Q: The target is a pheromone/general odorant binding protein from the aphid Cinara cedri, possibly only one domain of it. Its sequence: MALWKLQVSVLWCGLALLCSSFVNGKYSAEDVDLFGNLCNATKEDMDVVKNYDVPSTETGKCFMKCLCEKSGMLDSYGKYSRTGTKEVLTKYWPETPVNIITKVNDACYMESLKISPTELGTCNYYYKVKKCLNTQYKRYGML
The starting binder is a nanobody of 113 residues: EVQLVESGGGVVQPGGSLRLSCVASRIDVSLSFNAWYRQTPGNQRDWLATIFFGGDIAYADSVKGRFTVSRDNAKNTVYLQMNSLRPEDTALYYCRDMFSNYWGQGTLVTVSS

In silico complex, binder last:
């Protein structure tokens, strides 16, 4: 029966049947509030995330940085980890075919290589990473 | 299917300590977000702490400095060490896998003199 992401959507009196987080696609509005508060996001930033988008305010970009740092998607230098991100995507979208996971991961790994090295560690670096991922999630219907 | 089983609850005097365990199956705790919550009668569940990928930990202000989360990946277990317990810590304690939204059954902690 049902992968844990599908069971979350189906088995729990399904108010959160839709993917609500651009990071992993399954956060409830309540979880967005929790992570937003932990990451010092504003209500406006959290509302953008609840609507399946990536906030572009300064605090919203730093919210993205905070989420990346906690997700297992970064290497020890704070860069997009091709291997780490594939593992995260596979775990949190277990129903998505591996070839789709690979396409999403490779697309955003290649995009991350275009980000200026001077932006590494800044909130803008992680905003660009999350923006790429969110675009790919929408492209493949993962949201 | 993911299963989470809490244990270690009991009765303790104020100032005492307890260690709760949450044993997971069919999920690798090192690759998930594991959280502890508690609930008193008539109230919503309160978030207490989360251990993230890579081992970073966040605590609610109400328990910071008194409660400690740890993880033993070999046993696939998350722990909540509770020190300096107070009567207001009396509650049903739950562990949760935050991505799958699976919850344990809860374990009761009673702090009474």
Where on the target does it sit, and what holds it there?

A: On a patch built from helices and the loop between them. The helical part includes D31, L34, F35, L38, E69, K70, E87, V88, K91 and Y92; the loop part is S71, G72, L74 and D75. So the target offers a greasy area around F35 and L38, with charged residues close by. On the binder, F33 in CDR1 packs against the target's F35, K70 and S71. In CDR2, F52 covers F35, L38 and K70, F53 lies on S71, G72 and V88, and A58 meets L38. In CDR3, R96 forms a salt bridge with D31, M98 packs on F35 and F99 on Y92. W47, a framework residue, rests on L34 and L38. Numbers simply count along each chain as shown, not by an antibody scheme. Everything here, structures and outcomes alike, is a structural model's prediction: likely, but unverified.

Q: Step 1 is in CDR2. Had the designers chosen F to V at position 53, would the binder have held onto the target more firmly?

A: Yes, much more firmly, by prediction, so V53 enters the template. F53 packs on the target's S71, G72 and V88. V53 keeps S71 and G72, gives up V88, and gains a hydrogen bond between its own backbone and that of K70. The binder also shifts its pose, so the gain can't be pinned on one contact. A smaller side chain may simply let the loop sit better here.

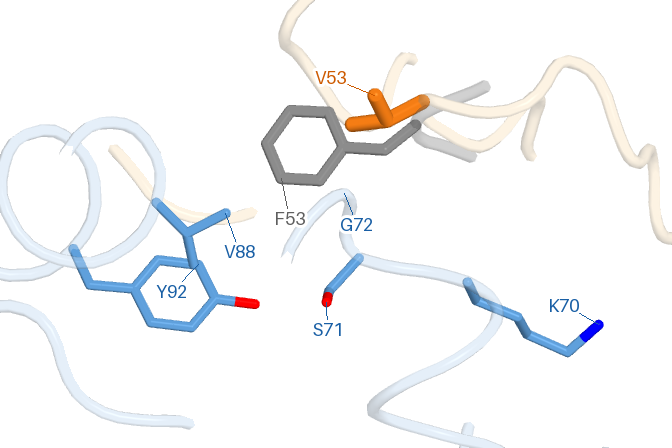
F53V in close-up, with the old side chain in gray, the new one in orange and the target's K70, S71, G72, V88 and Y92 in blue. Here and below, any dashes link polar atoms that lie close in one sampled model; the text goes by what most predictions agree on, which may be fewer bonds.

Q: Step 2 moves one residue back. Before I put F to I at position 52 on the order sheet, tell me: does it hurt binding to the target?

A: Yes, predicted binding suffers badly, and the template keeps F52. In the template, F52 packs on the target's F35 and K70. With I52 the model no longer settles on a trustworthy placement, so there are no new contacts to read. I is greasy but not aromatic, and the likely loss is the flat ring that F sets against F35 and K70.

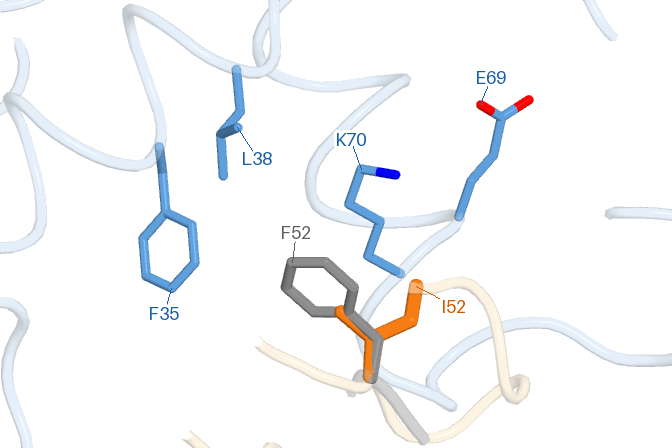
F52I, with the variant laid onto the earlier design's pose, near the target's F35, L38, E69 and K70.

Q: Step 3 stays at that position. Please excuse the basic question, but what does F to L at position 52 do to affinity for the target?

A: It reduces it sharply, according to the model, so F52 stays. Again the template's packing on the target's F35 and K70 is at stake, and again the variant has no reliable pose. L is about as greasy as I but branches differently, and neither has a ring. That fits the idea that being greasy is not enough here.

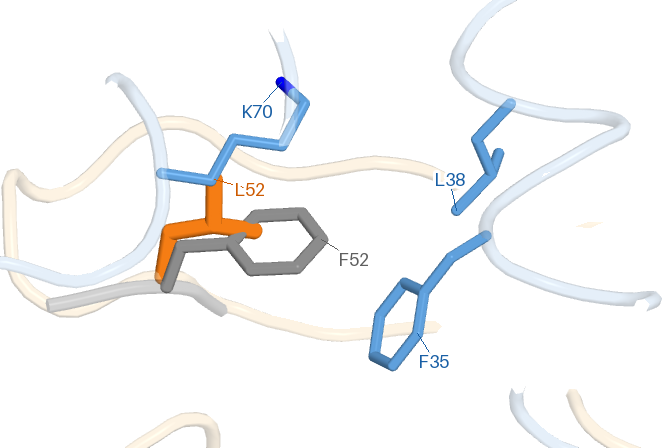
F52L, with the variant laid onto the earlier design's pose, near the target's F35, L38 and K70.

Q: Step 4, same residue: what's the verdict on F to Q at position 52?

A: Unfavourable, with much weaker predicted binding; the template is unchanged. Q52 is polar and has no ring, so it is probably a poor partner for the target's F35. As with I and L, the model can't place the binder with confidence. Three quite different replacements for F52 now fail in the same way, and the one thing they all lack is the aromatic ring.

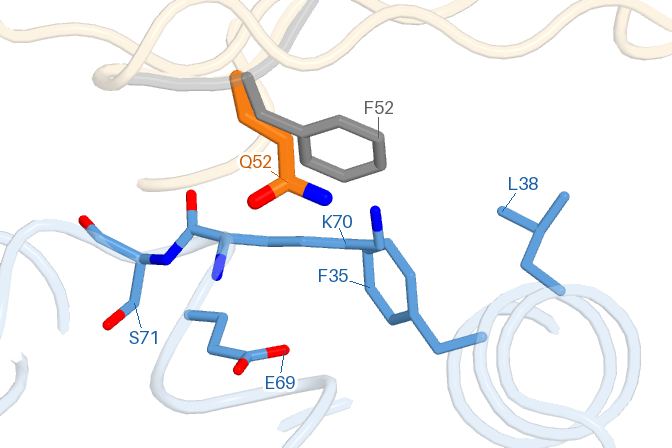
F52Q, with the variant laid onto the earlier design's pose, near the target's F35, L38, E69, K70 and S71.

Q: Step 5 goes to CDR3. What does M to V at position 98 do to the binder's affinity for the target?

A: It lowers it, the model predicts, so M98 stays. M98 packs on the target's F35, in the same greasy area that F52 uses. V98 leaves F35 and packs on the target's Y27 instead. V is shorter than M, and probably can't fill the space beside F35 as well; the contact with Y27 doesn't appear to make up for it.

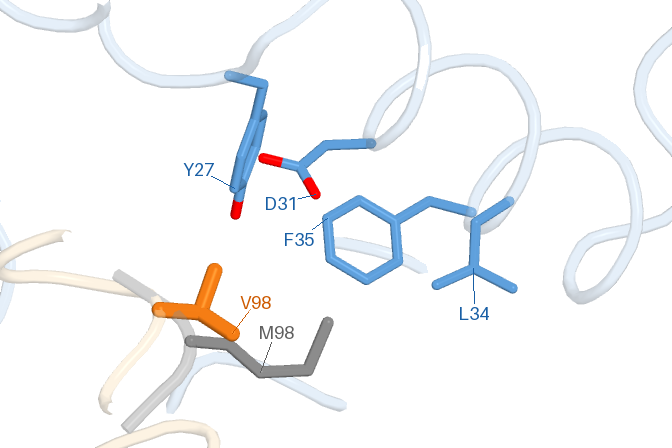
M98V in close-up, with the target's Y27, D31, L34 and F35.

Q: Step 6 returns to CDR2. Had the designers chosen V to W at position 53, would the binder have held onto the target more firmly?

A: No, less firmly, by prediction, and V53 stays. On paper W53 touches more of the target: S71 and G72 as before, plus E87, V88 and K91. But the pose shifts, the backbone hydrogen bond between V53 and K70 goes, and so does a salt bridge from the binder's D56 to K70. The bulk of W probably forces that trade. More contact at one residue needn't mean a better interface.

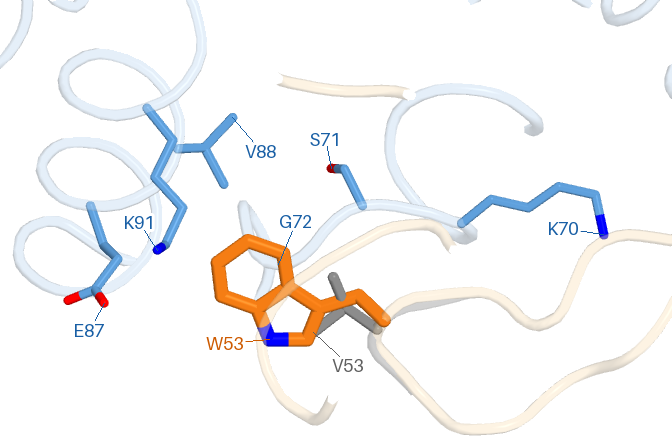
V53W in close-up, with the target's K70, S71, G72, E87, V88 and K91.

Q: Step 7 is in CDR3. Before I put D to E at position 97 on the order sheet, tell me: does it hurt binding to the target?

A: Yes, predicted binding suffers, and the template keeps D97. Neither D97 nor E97 has a steady contact with the target, and both carry a negative charge. E is slightly longer, and the binder's pose shifts when it goes in, but the contacts don't explain the loss.

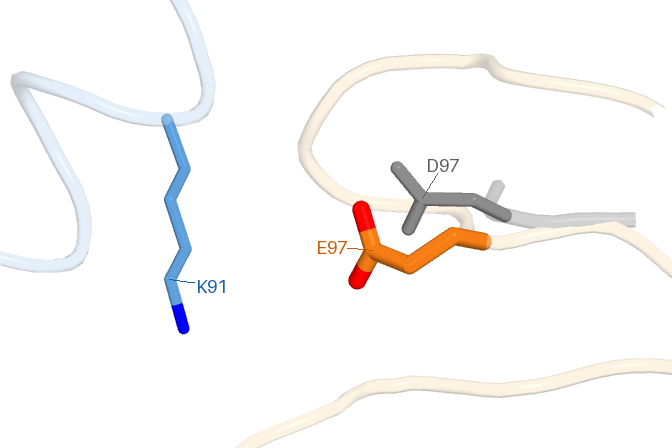
D97E in close-up, with the target's K91.

Q: Step 8 is next door. Please excuse another basic question, but what does R to A at position 96 do to affinity for the target?

A: It reduces it severely in the model, so R96 stays. R96 makes a salt bridge with the target's D31, pairing a positive charge with a negative one. A96 has neither charge nor reach, and the model loses its confident placement of the binder. The likeliest reading is that this charge pair helps anchor CDR3.

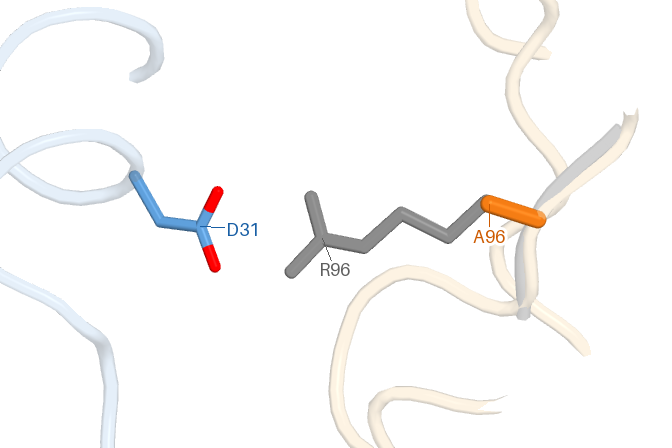
R96A, with the variant laid onto the earlier design's pose, near the target's D31.

Q: Step 9, in CDR2: what's the verdict on G to R at position 54?

A: Favourable: predicted binding improves, and R54 joins V53 in the template. G54 has no side chain and only grazes the target's K70. R54 reaches the neighbouring loop, where its side chain hydrogen-bonds to the backbone of L74. A long, polar side chain probably turns a nearly idle position into a working one.

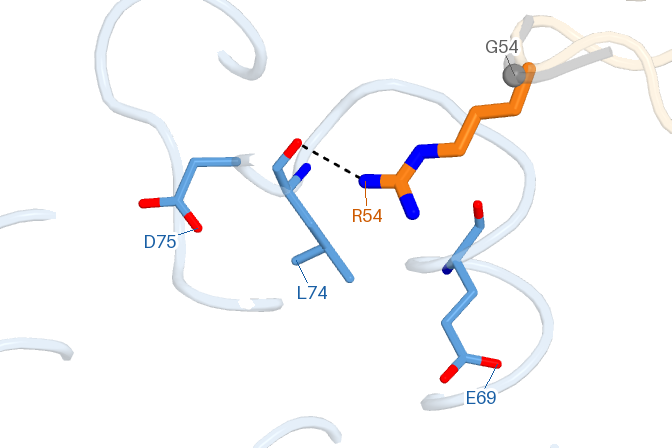
G54R in close-up, with the target's E69, L74 and D75.

Q: Step 10 is in CDR3. What does F to Q at position 99 do to the binder's affinity for the target?

A: It lowers it, by prediction, so F99 stays. Q99 still packs on the target's K91 and Y92, just as F99 does, and the binder's S32 even gains a hydrogen bond to K91. The list of contacts therefore doesn't show a loss. A plausible reason is that polar Q is a poorer match than greasy F for the same surface.

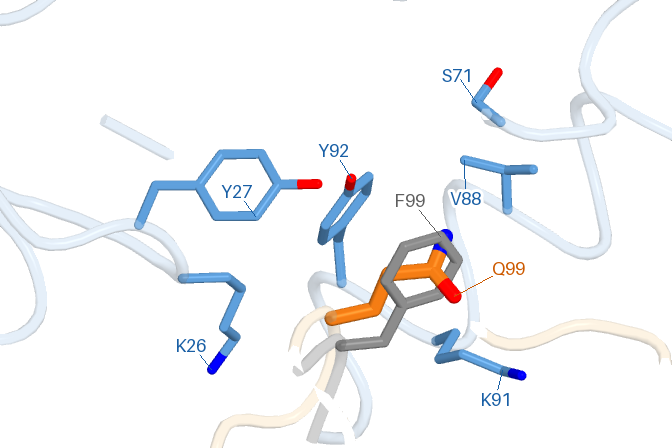
F99Q in close-up, with the target's K26, Y27, S71, V88, K91 and Y92.

Q: Step 11 tries another side chain there. Had the designers chosen F to L at position 99, would the binder have held onto the target more firmly?

A: No, about as firmly as before, the model suggests, and the template keeps F99. L99 still packs on the target's K91 but drops Y92. Meanwhile the binder's I27, in CDR1, picks up packing on K91, which may offset the loss. L has no ring but is still greasy, so this position seems to need a greasy side chain more than an aromatic one.

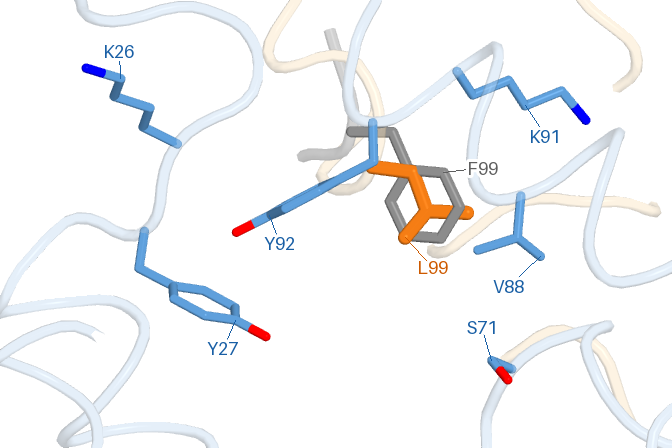
F99L in close-up, with the target's K26, Y27, S71, V88, K91 and Y92.

Q: Step 12 is in CDR1. Before I put L to T at position 31 on the order sheet, tell me: does it hurt binding to the target?

A: No, it's predicted to help, and T31 joins V53 and R54 in the template. L31 hardly makes contact with the target's E87 and K91. T31 hydrogen-bonds to both, packs on E87, and also makes a hydrogen bond to K91 through its own backbone. Both target residues are charged, so a small polar side chain probably suits them better than a greasy one.

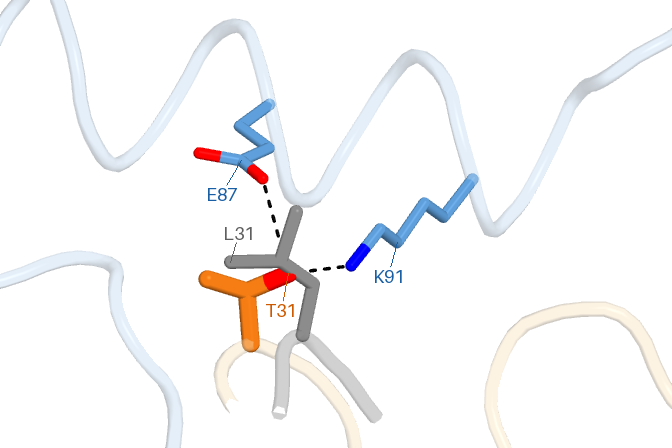
L31T in close-up, with the target's E87 and K91.

Q: Step 13 repeats an earlier mutation on the updated template. With T31 in place, what does F to L at position 99 do to affinity for the target?

A: It leaves it alone, by prediction, and F99 stays. F99 now packs on the target's V88, K91 and Y92, while L99 keeps only K91. Even with more contact to lose, the swap comes out level, as it does without T31. The aromatic contact with Y92 doesn't look essential.

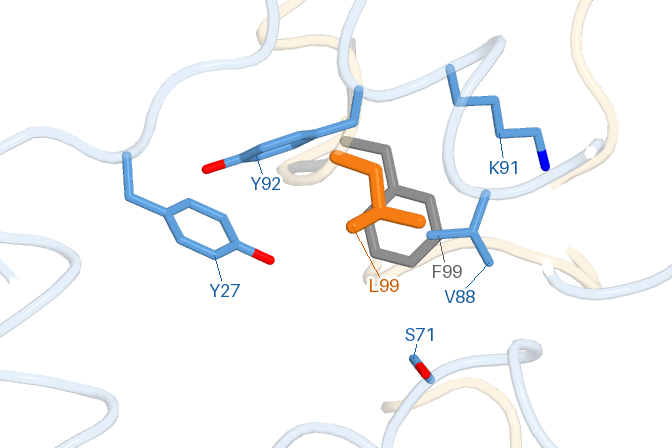
F99L on the template with T31, with the target's Y27, S71, V88, K91 and Y92.

Q: Step 14 repeats the other one: what's the verdict on F to Q at position 99 now?

A: Unfavourable, with weaker predicted binding, so F99 remains. Q99 keeps K91 and Y92 but loses V88. Elsewhere, T31 loses its hydrogen bond to the target's E87 and its packing there, and D28 loses a backbone hydrogen bond to K91; F52 gains packing on L38. The polar side chain is again the likely problem, as L99 is tolerated in this same template.

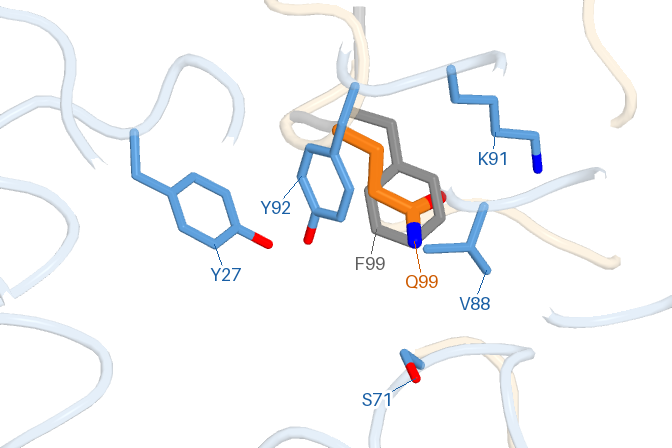
F99Q on the template with T31, with the target's Y27, S71, V88, K91 and Y92.

Q: Step 15 is in CDR1. What does F to I at position 33 do to the binder's affinity for the target?

A: Nothing meaningful; predicted affinity holds steady, and the template keeps F33. That is surprising from the contacts. F33 packs on the target's F35, K70 and S71, whereas I33 only brushes K70 and S71, and D28 loses its backbone hydrogen bond to K91. Nothing in the contacts shows what makes up for this.

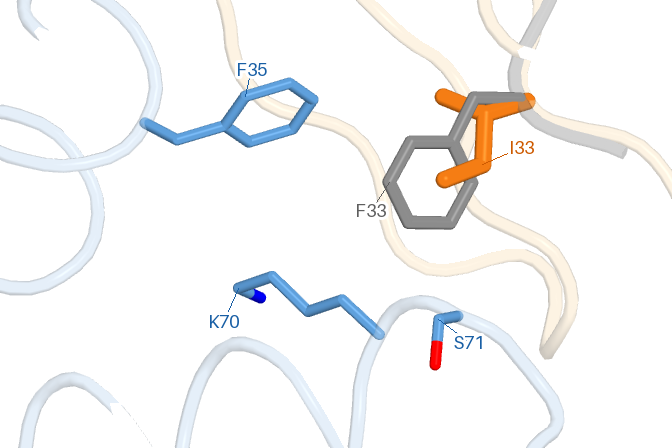
F33I in close-up, with the target's F35, K70 and S71.

Q: So which design stands at the end?

A: The template from step 12, which is the start plus three mutations: F53V, G54R and L31T. Its predicted binding is far better than the starting design's, and its modelled interface is confident. The full sequence: EVQLVESGGGVVQPGGSLRLSCVASRIDVSTSFNAWYRQTPGNQRDWLATIFVRGDIAYADSVKGRFTVSRDNAKNTVYLQMNSLRPEDTALYYCRDMFSNYWGQGTLVTVSS

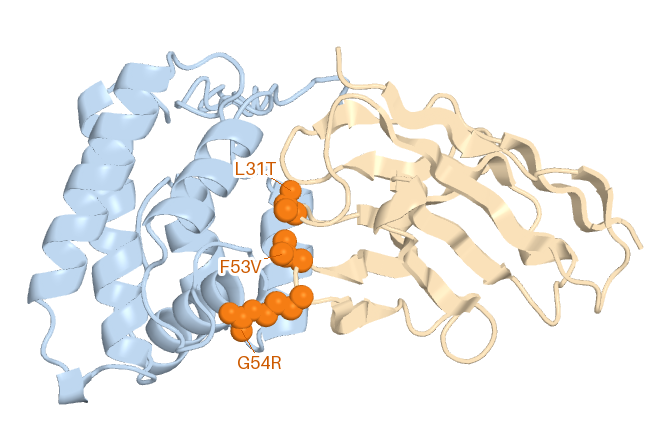
The whole final complex, with the target in pale blue, the binder in pale orange and the side chains that differ from the start as orange spheres.

Q: What does this target want from a binder, then?

A: The predictions favor an aromatic anchor and a charged one. At 52, keep F against the target's F35 and K70; I, L and Q all fail badly. At 96, keep a positive charge for D31; only A is tried in place of R, so K remains an open question. M98 adds greasy cover on F35, and the shorter V is weaker.

Around those anchors, size and polarity matter. At 53, the small V beats both F and W, so avoid bulky aromatics beside S71 and G72. At 54, a long polar R that reaches the backbone of L74, and in the final model D75 too, is better than G. At 31, a small polar T suits the charged E87 and K91 better than L does. At 99, stay greasy: F and L come out level, while Q is worse both times.

Some points stay open. F33 tolerates I, despite the lost contacts. D97 is better left alone, though the reason is unclear. D56 pairs with the target's K70 and looks worth keeping, but that salt bridge disappears only alongside other changes in V53W, so its own worth isn't isolated. W47 and A58 touch L34 and L38 in the final model, and neither is tested.